A nanobody against a demethylase

The target is a demethylase, and the sequence used here may represent a single domain of it. The binding site combines a hydrophobic patch, formed by helices and strands, with a cysteine-containing loop and an acidic stretch of helix.

Target sequence: MLEIDNNKEFKILRLNKQEILKIGGCGICDSCNKALSNDGFMICVLFSCYCEKCYQEWYKVAINHEEDREIEKDVYENIKSKIKT

Starting nanobody (VHH) sequence: QVQLVESGGGLVQAGGSLRLSCAASGFTSNLKIMAWFRRAPGKEREFVAAIKLRYAATFYTDSVKGRFTISRDHAKNTVSLQMNSLRPEDTAVYYCAASSSGSPSALPRGEGYWGQGTRVTVSA

Here is the predicted structure of the unmutated complex.
């Protein structure tokens, strides 16, 4: 699991196939519905795992809203806990 | 045009259990996630649990993890929250919410649907 630093302060986790299964994913991009490659991008504020292409497209237009920070933190901690188990 | 109706709230002793249900009706085919939020007296609404409707991935706030279970039943438009080992601090109005964006984080900005709430009171 890799934490992806970004200038918009989102919680983004790059996950491999085994990690995606641990968080309850099914190997499908939540944006385009196509099969994920080996890695997915967990966008914690969206409760969603995207393929790289869909993540990059989302990131270009994404706006970080302060009212979302607490729910994003909950998801981020939930994901980290599931992967560590 | 989605309507959400919660049920199952009530008064329960600490250590007890309740099961909340949320029925969605209307144009539900585009819904991607359903969630429970709660508001305790004098507090802001907080996230409790969410479920992705396509593949049932679940998410929980830390204070309910291991005690609460979100699930959908055989009717795809019904979601339940099984609440075990209830504590007085779980006392709140519980709201069902749903989003077609796949993210409950957009719900406070009016981009999804909310139920009217069901009251849960946990006595010491």
């Amino acid at each position: 699991m890799l934490e992806i630093d970004n200038n918009k302060e989102f919680k983004i986790l790059r996950l491999n196939k085994q990690e995606i299964l641990k968080i309850g994913g099914c190997g499908i991009c939540d944006s385009c519905n196509k099969a994920l490659s080996n890695d997915g991008f967990m966008i914690c504020v969206l409760f969603s795992c995207y393929c790289e292409k869909c993540y990059q497209e989302w990131y270009k237009v994404a706006i970080n809203h302060e009212e979302d920070r607490e729910i994003e933190k909950d998801v981020y901690e939930n994901i980290k806990s599931k992967i560590k188990t | 045009q989605v309507q959400l109706v919660e049920s199952g709230g009530g008064l329960v002793q600490a250590g007890g259990s309740l099961r909340l249900s949320c029925a969605a009706s209307g144009f539900t085919s585009n819904l991607k996630i359903m969630a429970w939020f709660r508001r305790a007296p004098g507090k802001e609404r907080e996230f409790v649990a969410a479920i992705k409707l396509r593949y049932a991935a679940t998410f929980y706030t830390d204070s309910v993890k291991g005690r609460f279970t979100i699930s959908r039943d055989h009717a795809k438009n019904t979601v339940s929250l099984q609440m075990n080992s209830l504590r007085p601090e779980d006392t709140a109005v519980y709201y069902c919410a749903a989003s077609s964006s796949g993210s409950p984080s957009a719900l406070p900005r009016g981009e999804g649907y909310w139920g009217q709430g069901t009251r849960v009171t946990v006595s010491a």

All structures and effects described here are predictions from a model, and none has been checked by experiment. Residues are numbered sequentially along each chain, not by an antibody scheme. Target residues are marked as such, and all others belong to the binder.

In the starting complex, target F47 lies against binder I33, F47, A50, F59 and P104. CDR2 meets the loop carrying target G24, C26 and D30, while CDR3 reaches the acidic pair of target E67 and D68. Each design is made from, and compared with, the best one so far, called the working design.

1. P104->F replaces a CDR3 proline that rests against target F47 and I71. The design ranks far lower than the start, and no reliable binding pose emerges. Exchanging a compact, rigid residue for a large aromatic one may unsettle CDR3 in this sequence background, but without a pose the cause remains open.

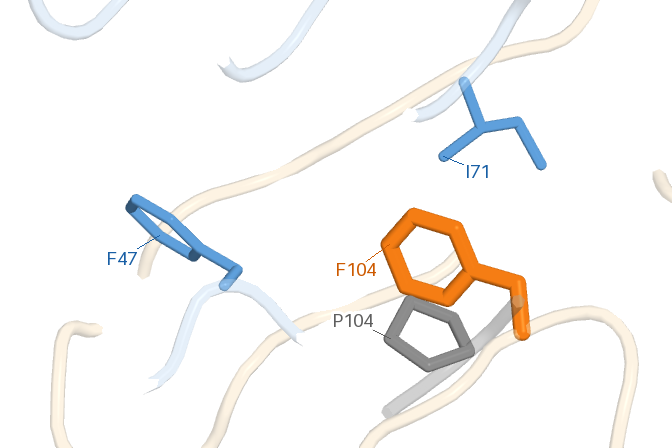
P104->F beside target F47 and I71, with the old side chain in gray, the new one in orange and target residues in blue. Only one of the repeated predictions is pictured each time, with dashes for its possible hydrogen bonds; the text counts only contacts that most of the models share.

2. R109->T changes a CDR3 arginine that lies against target H65 and forms salt bridges with target E67 and D68. The predicted effect is strongly negative, and the binder cannot be placed with confidence. Threonine is short and neutral, so the likely cost is the loss of a positive charge that can reach the acidic pair.

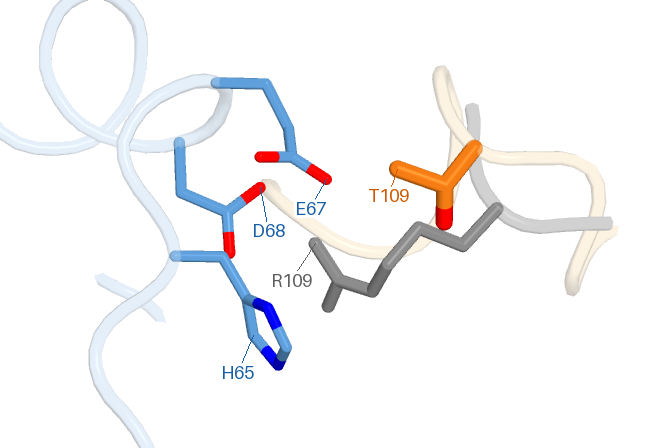
R109->T, with the variant laid onto the earlier design's pose, near target H65, E67 and D68.

3. T28->I/Y55->G/S101->K alters all three CDRs. Y55 in CDR2 leans on target G25, C26 and D30 and hydrogen-bonds to that aspartate, while T28 in CDR1 and S101 in CDR3 have no lasting contact. This design ranks far higher and becomes the working design. G55 only grazes target G24 and C26, and neither I28 nor K101 finds a steady partner. The gains lie nearby: R54 settles against target C26, A56 forms a backbone-to-backbone hydrogen bond with target G24, and F59 meets target N78. Removing the tyrosine may let CDR2 fit the target loop more closely, although no single mutation can be credited.

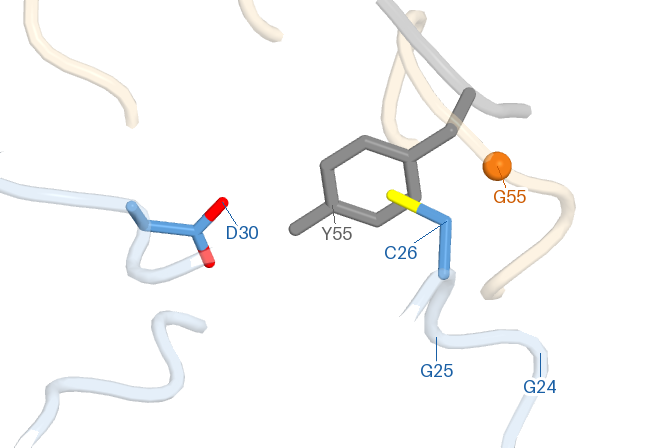
Y55->G with target G24, G25, C26 and D30.

4. K52->L/S103->I/S105->K exchanges three polar residues. K52 in CDR2 forms a salt bridge with target D30 and a hydrogen bond to the backbone of target F47. In CDR3, S103 touches target L46, and S105 touches target D68 while hydrogen-bonding to the backbone of target V45. The result ranks far lower. L52 and I103 both contact target F47, P104 loses its hold on that ring, and K105 scarcely reaches target D68. The new hydrophobic contacts probably fail to repay the lost salt bridge and hydrogen bonds.

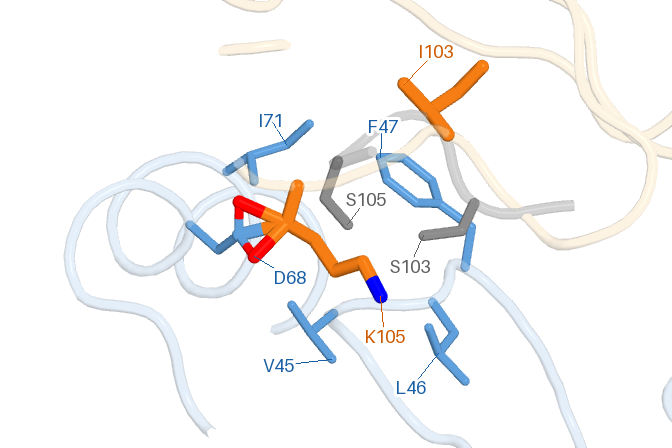
S103->I/S105->K with target V45, L46, F47, D68 and I71.

5. A56->D/A57->L/P108->Y changes two CDR2 alanines and a CDR3 proline. Both alanines hydrogen-bond through their backbones to that of target G24, against which A57 also rests, and P108 has no steady contact. The predicted effect is large and negative. The backbone bonds survive, L57 reaches target I23, M42 and F47, and Y108 meets target I71. K52 and S103 also gain contacts. However, binder F47 loses target F47 and I71, and A50 loses target F47. The larger side chains seem to displace existing packing at the center of the interface.

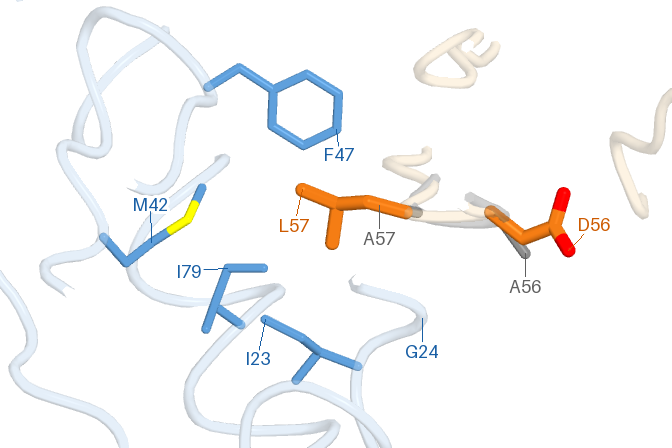
A56->D/A57->L with target I23, G24, M42, F47 and I79.

6. I33->L swaps a CDR1 residue that contacts target F47 for its isomer. The design ranks lower. L33 still touches the ring, and K52 now lies against it too, so the contacts do not explain the decline. The beta-branched shape of isoleucine may simply fit better here.

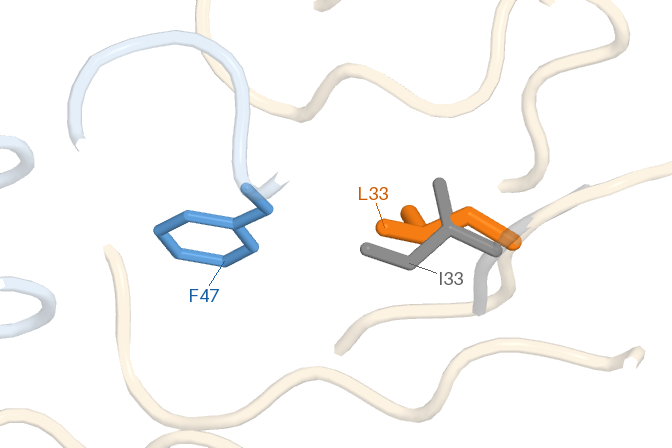
I33->L beside target F47.

7. A50->L/A56->Y/S105->I enlarges three small residues. In CDR2, A50 touches target F47 and A56 bonds to the backbone of target G24, while S105 in CDR3 engages target V45 and D68. This combination ranks far below the working design. L50 and Y56 keep their predecessors' contacts, and I105 lies against target V45 and D68 without the serine's hydrogen bond. I33 parts from target F47, and F59 from target N78, which suggests that the added bulk shifts the binder on its site.

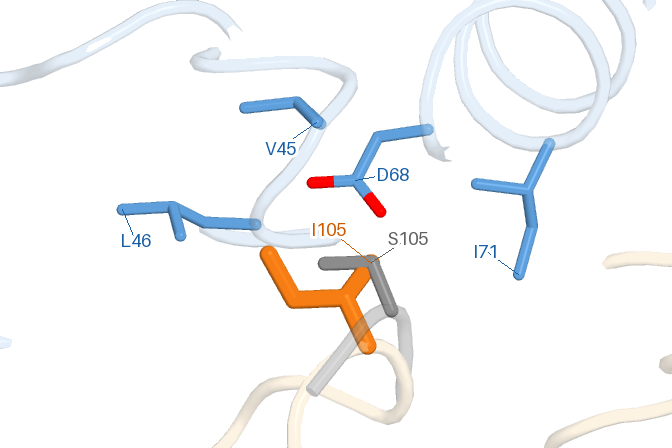
S105->I with target V45, L46, D68 and I71.

8. P104->F is made again, now in a binder carrying I28, G55 and K101, where the proline contacts target F47. The predicted effect is positive, and the mutation joins the working design. F104 keeps the contact with target F47, R54 gains one with target I28, and S105 loses its hydrogen bond to the backbone of target V45. Packing between the two aromatic rings is a plausible benefit. Because the same mutation ranks far lower in design 1, its value evidently depends on the rest of the binder.

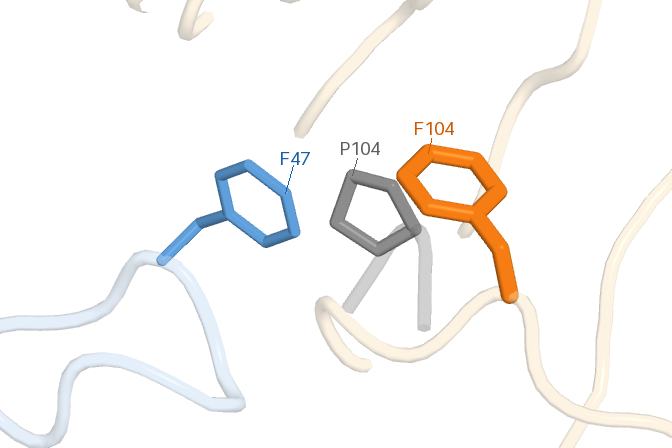
P104->F beside target F47.

9. G102->S adds a small polar side chain to a CDR3 glycine that only brushes target L46 and F47. The design ranks lower, even though S102 hydrogen-bonds to target S48 through both backbone and side chain. These contacts do not account for the result. The loop may rely on a conformation that glycine adopts more easily.

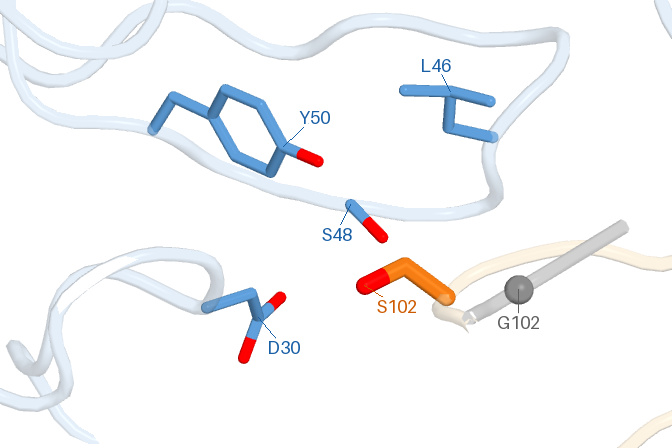
G102->S with target D30, L46, S48 and Y50.

10. K52->L, this time alone, replaces the CDR2 lysine that pairs with target D30, lies along target F47 and hydrogen-bonds to its backbone. The predicted effect is strongly negative. L52 retains only a faint contact with target F47. Lysine appears to suit this spot because its hydrocarbon stem can cover the ring while its charged tip serves the polar groups beyond. This mutation could by itself explain much of the fall in design 4.

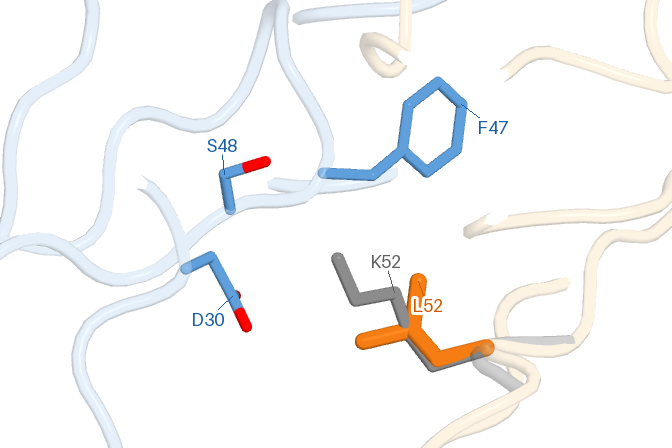
K52->L with target D30, F47 and S48.

11. R54->L/G55->D/A57->L is confined to CDR2. R54 lies on target C26 and I28, forms a salt bridge with target D30 and hydrogen-bonds to target N33. G55 skims target G24 and C26, and A57 touches and bonds to target G24. The design ranks far lower. L54 keeps the packing but neither polar interaction, D55 meets target C26, and L57 contacts target G24 and F47. Both backbone bonds to target G24 disappear, and F59 loses target M42. Lost polar contacts and a new negative charge near target D30 may each contribute.

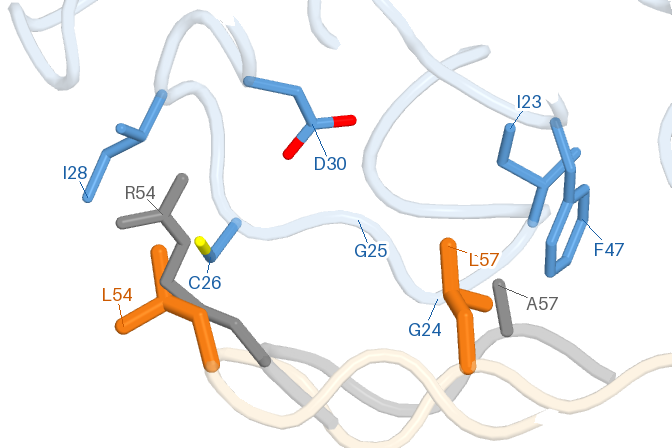
R54->L/A57->L with target I23, G24, G25, C26, I28, D30 and F47.

12. R54->S/T58->R/S105->F spans CDR2 and CDR3. R54 engages target C26, I28, D30 and N33, the backbone of T58 bonds to target K82, and S105 touches and hydrogen-bonds to target D68. A large negative effect is predicted. S54 hardly reaches target D30, R58 keeps the backbone bond, and F105 lies against target D68 and I71 with no hydrogen bond. The likely costs are the loss of the arginine's network and the placing of a nonpolar ring against a carboxylate.

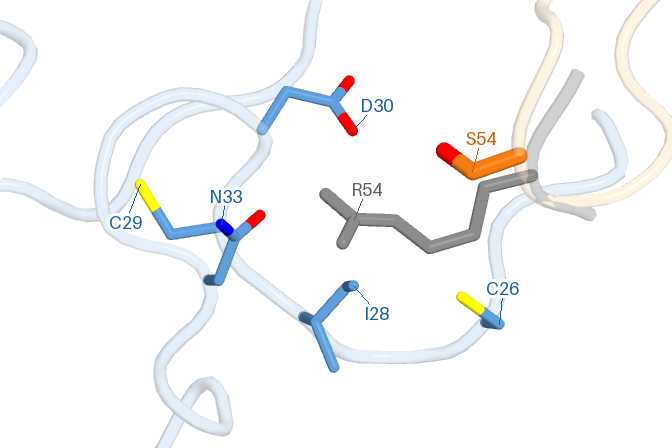
R54->S with target C26, I28, C29, D30 and N33.

13. A106->P changes a CDR3 alanine that has no steady contact with the target. The design ranks higher and takes over as the working design. P106 has no steady partner either, so contacts offer no explanation. Proline restricts the backbone and may help hold CDR3 in its binding shape.

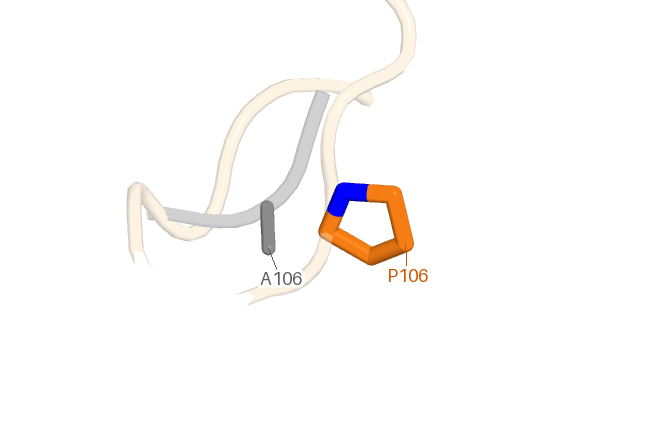
A106->P, with no target residue close enough to be drawn.

14. G55->L puts a branched side chain on the CDR2 glycine that lightly touches target G24 and C26. The variant ranks far lower. L55 lies against target G24, G25 and C26, but neighboring R54 loses its packing with target C26 and I28 and its hydrogen bond to target N33. A side chain here seems to interfere with the seating of CDR2, a reading that also fits the designs carrying tyrosine or aspartate.

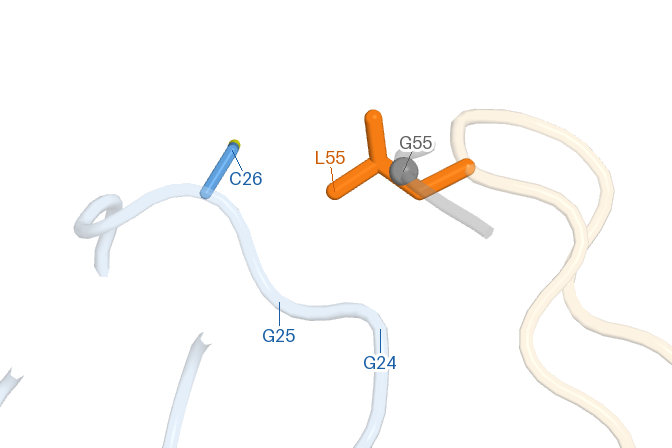
G55->L with target G24, G25 and C26.

15. R109->G removes the CDR3 side chain that contacts target H65 and pairs with target E67 and D68. The predicted effect is negative. G109 makes no lasting contact and, as with threonine in design 2, the missing salt bridges are the probable cause.

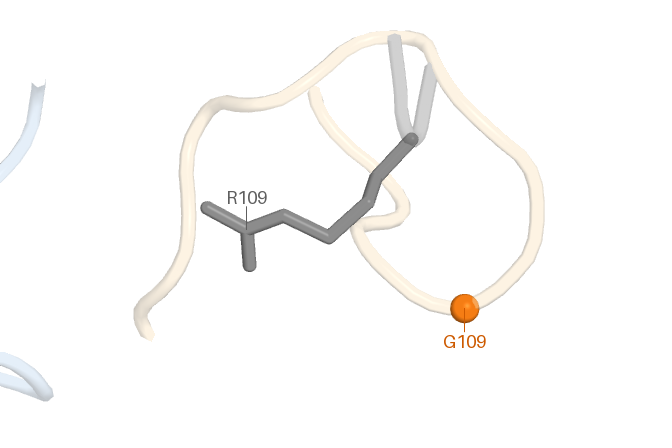
R109->G, with the old binder laid onto the new pose and no target residue close enough to be drawn.

16. K101->S/S105->G/R109->E changes three CDR3 positions. K101 grazes target L46, S105 hydrogen-bonds to target D68, and R109 engages target H65, E67 and D68. The design ranks far lower. S101 makes only glancing contact with target S48 and Y50, as does E109 with target I63, and G105 has no steady partner. The loop loses two positive charges and gains a negative one, so repulsion from the acidic helix plausibly adds to the cost of the lost bonds.

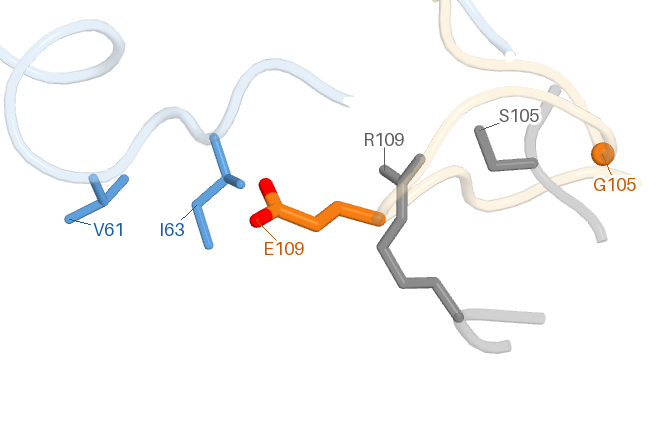
S105->G/R109->E, with the old binder laid onto the new pose, near target V61 and I63.

17. T58->E replaces a CDR2 threonine whose backbone hydrogen-bonds to target K82. The ranking is essentially unchanged, and the working design keeps threonine. E58 makes the same backbone bond and forms no salt bridge with the lysine. A contact made through the main chain probably depends little on the side chain.

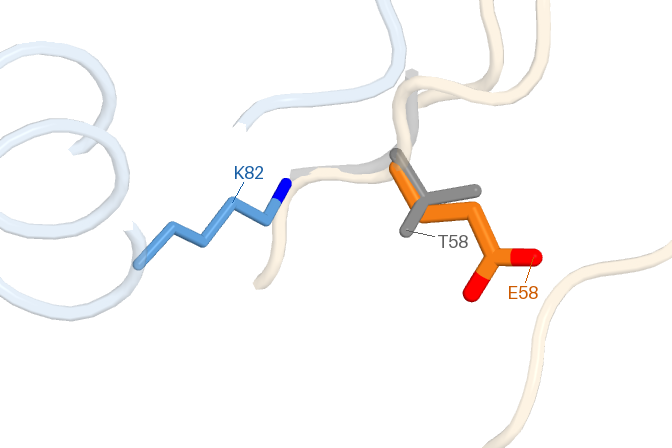
T58->E beside target K82.

The best design overall is design 13, which carries T28->I/Y55->G/S101->K/P104->F/A106->P. It ranks far higher than the start, and its interface is predicted with confidence.

Final sequence: QVQLVESGGGLVQAGGSLRLSCAASGFISNLKIMAWFRRAPGKEREFVAAIKLRGAATFYTDSVKGRFTISRDHAKNTVSLQMNSLRPEDTAVYYCAASSKGSFSPLPRGEGYWGQGTRVTVSA

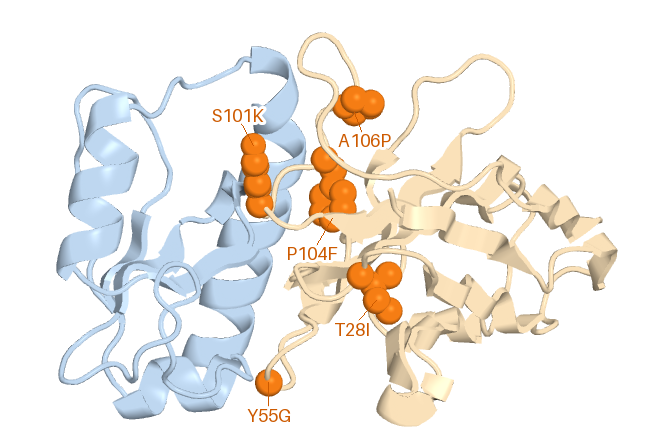
The whole final complex, with the target in pale blue, the binder in pale orange and side chains that differ from the start as orange spheres.

The predictions favor a binder that surrounds target F47 with closely fitted hydrophobic residues, here binder I33, F47, A50, F59 and F104. Isoleucine is preferred to leucine at position 33, and phenylalanine at 104 helps only once the mutations of design 3 are present. F59 extends the patch to target M42, V75, N78 and I79, while framework F37, Y60 and T61 meet target I71, N78 and D74, respectively, though no design varies these four.

Around this center, the predictions favor long, positively charged side chains: K52 for target D30, R54 for target C26, I28 and N33, and R109 for target E67 and D68. They also favor glycine at binder positions 55 and 102 and proline at 106. Small residues appear to suit the places where A56 and A57 pair with the backbone of target G24 and where S105 bonds to target D68, although these positions, like A50, are changed only in combination. Position 58 tolerates glutamate.

The changes to avoid, by these predictions, are replacing the interface lysine or arginines with neutral or acidic residues and adding bulk where CDR2 lies close to the target. A larger side chain often gains contacts of its own while its neighbors lose theirs, so each mutation is best judged across the whole interface.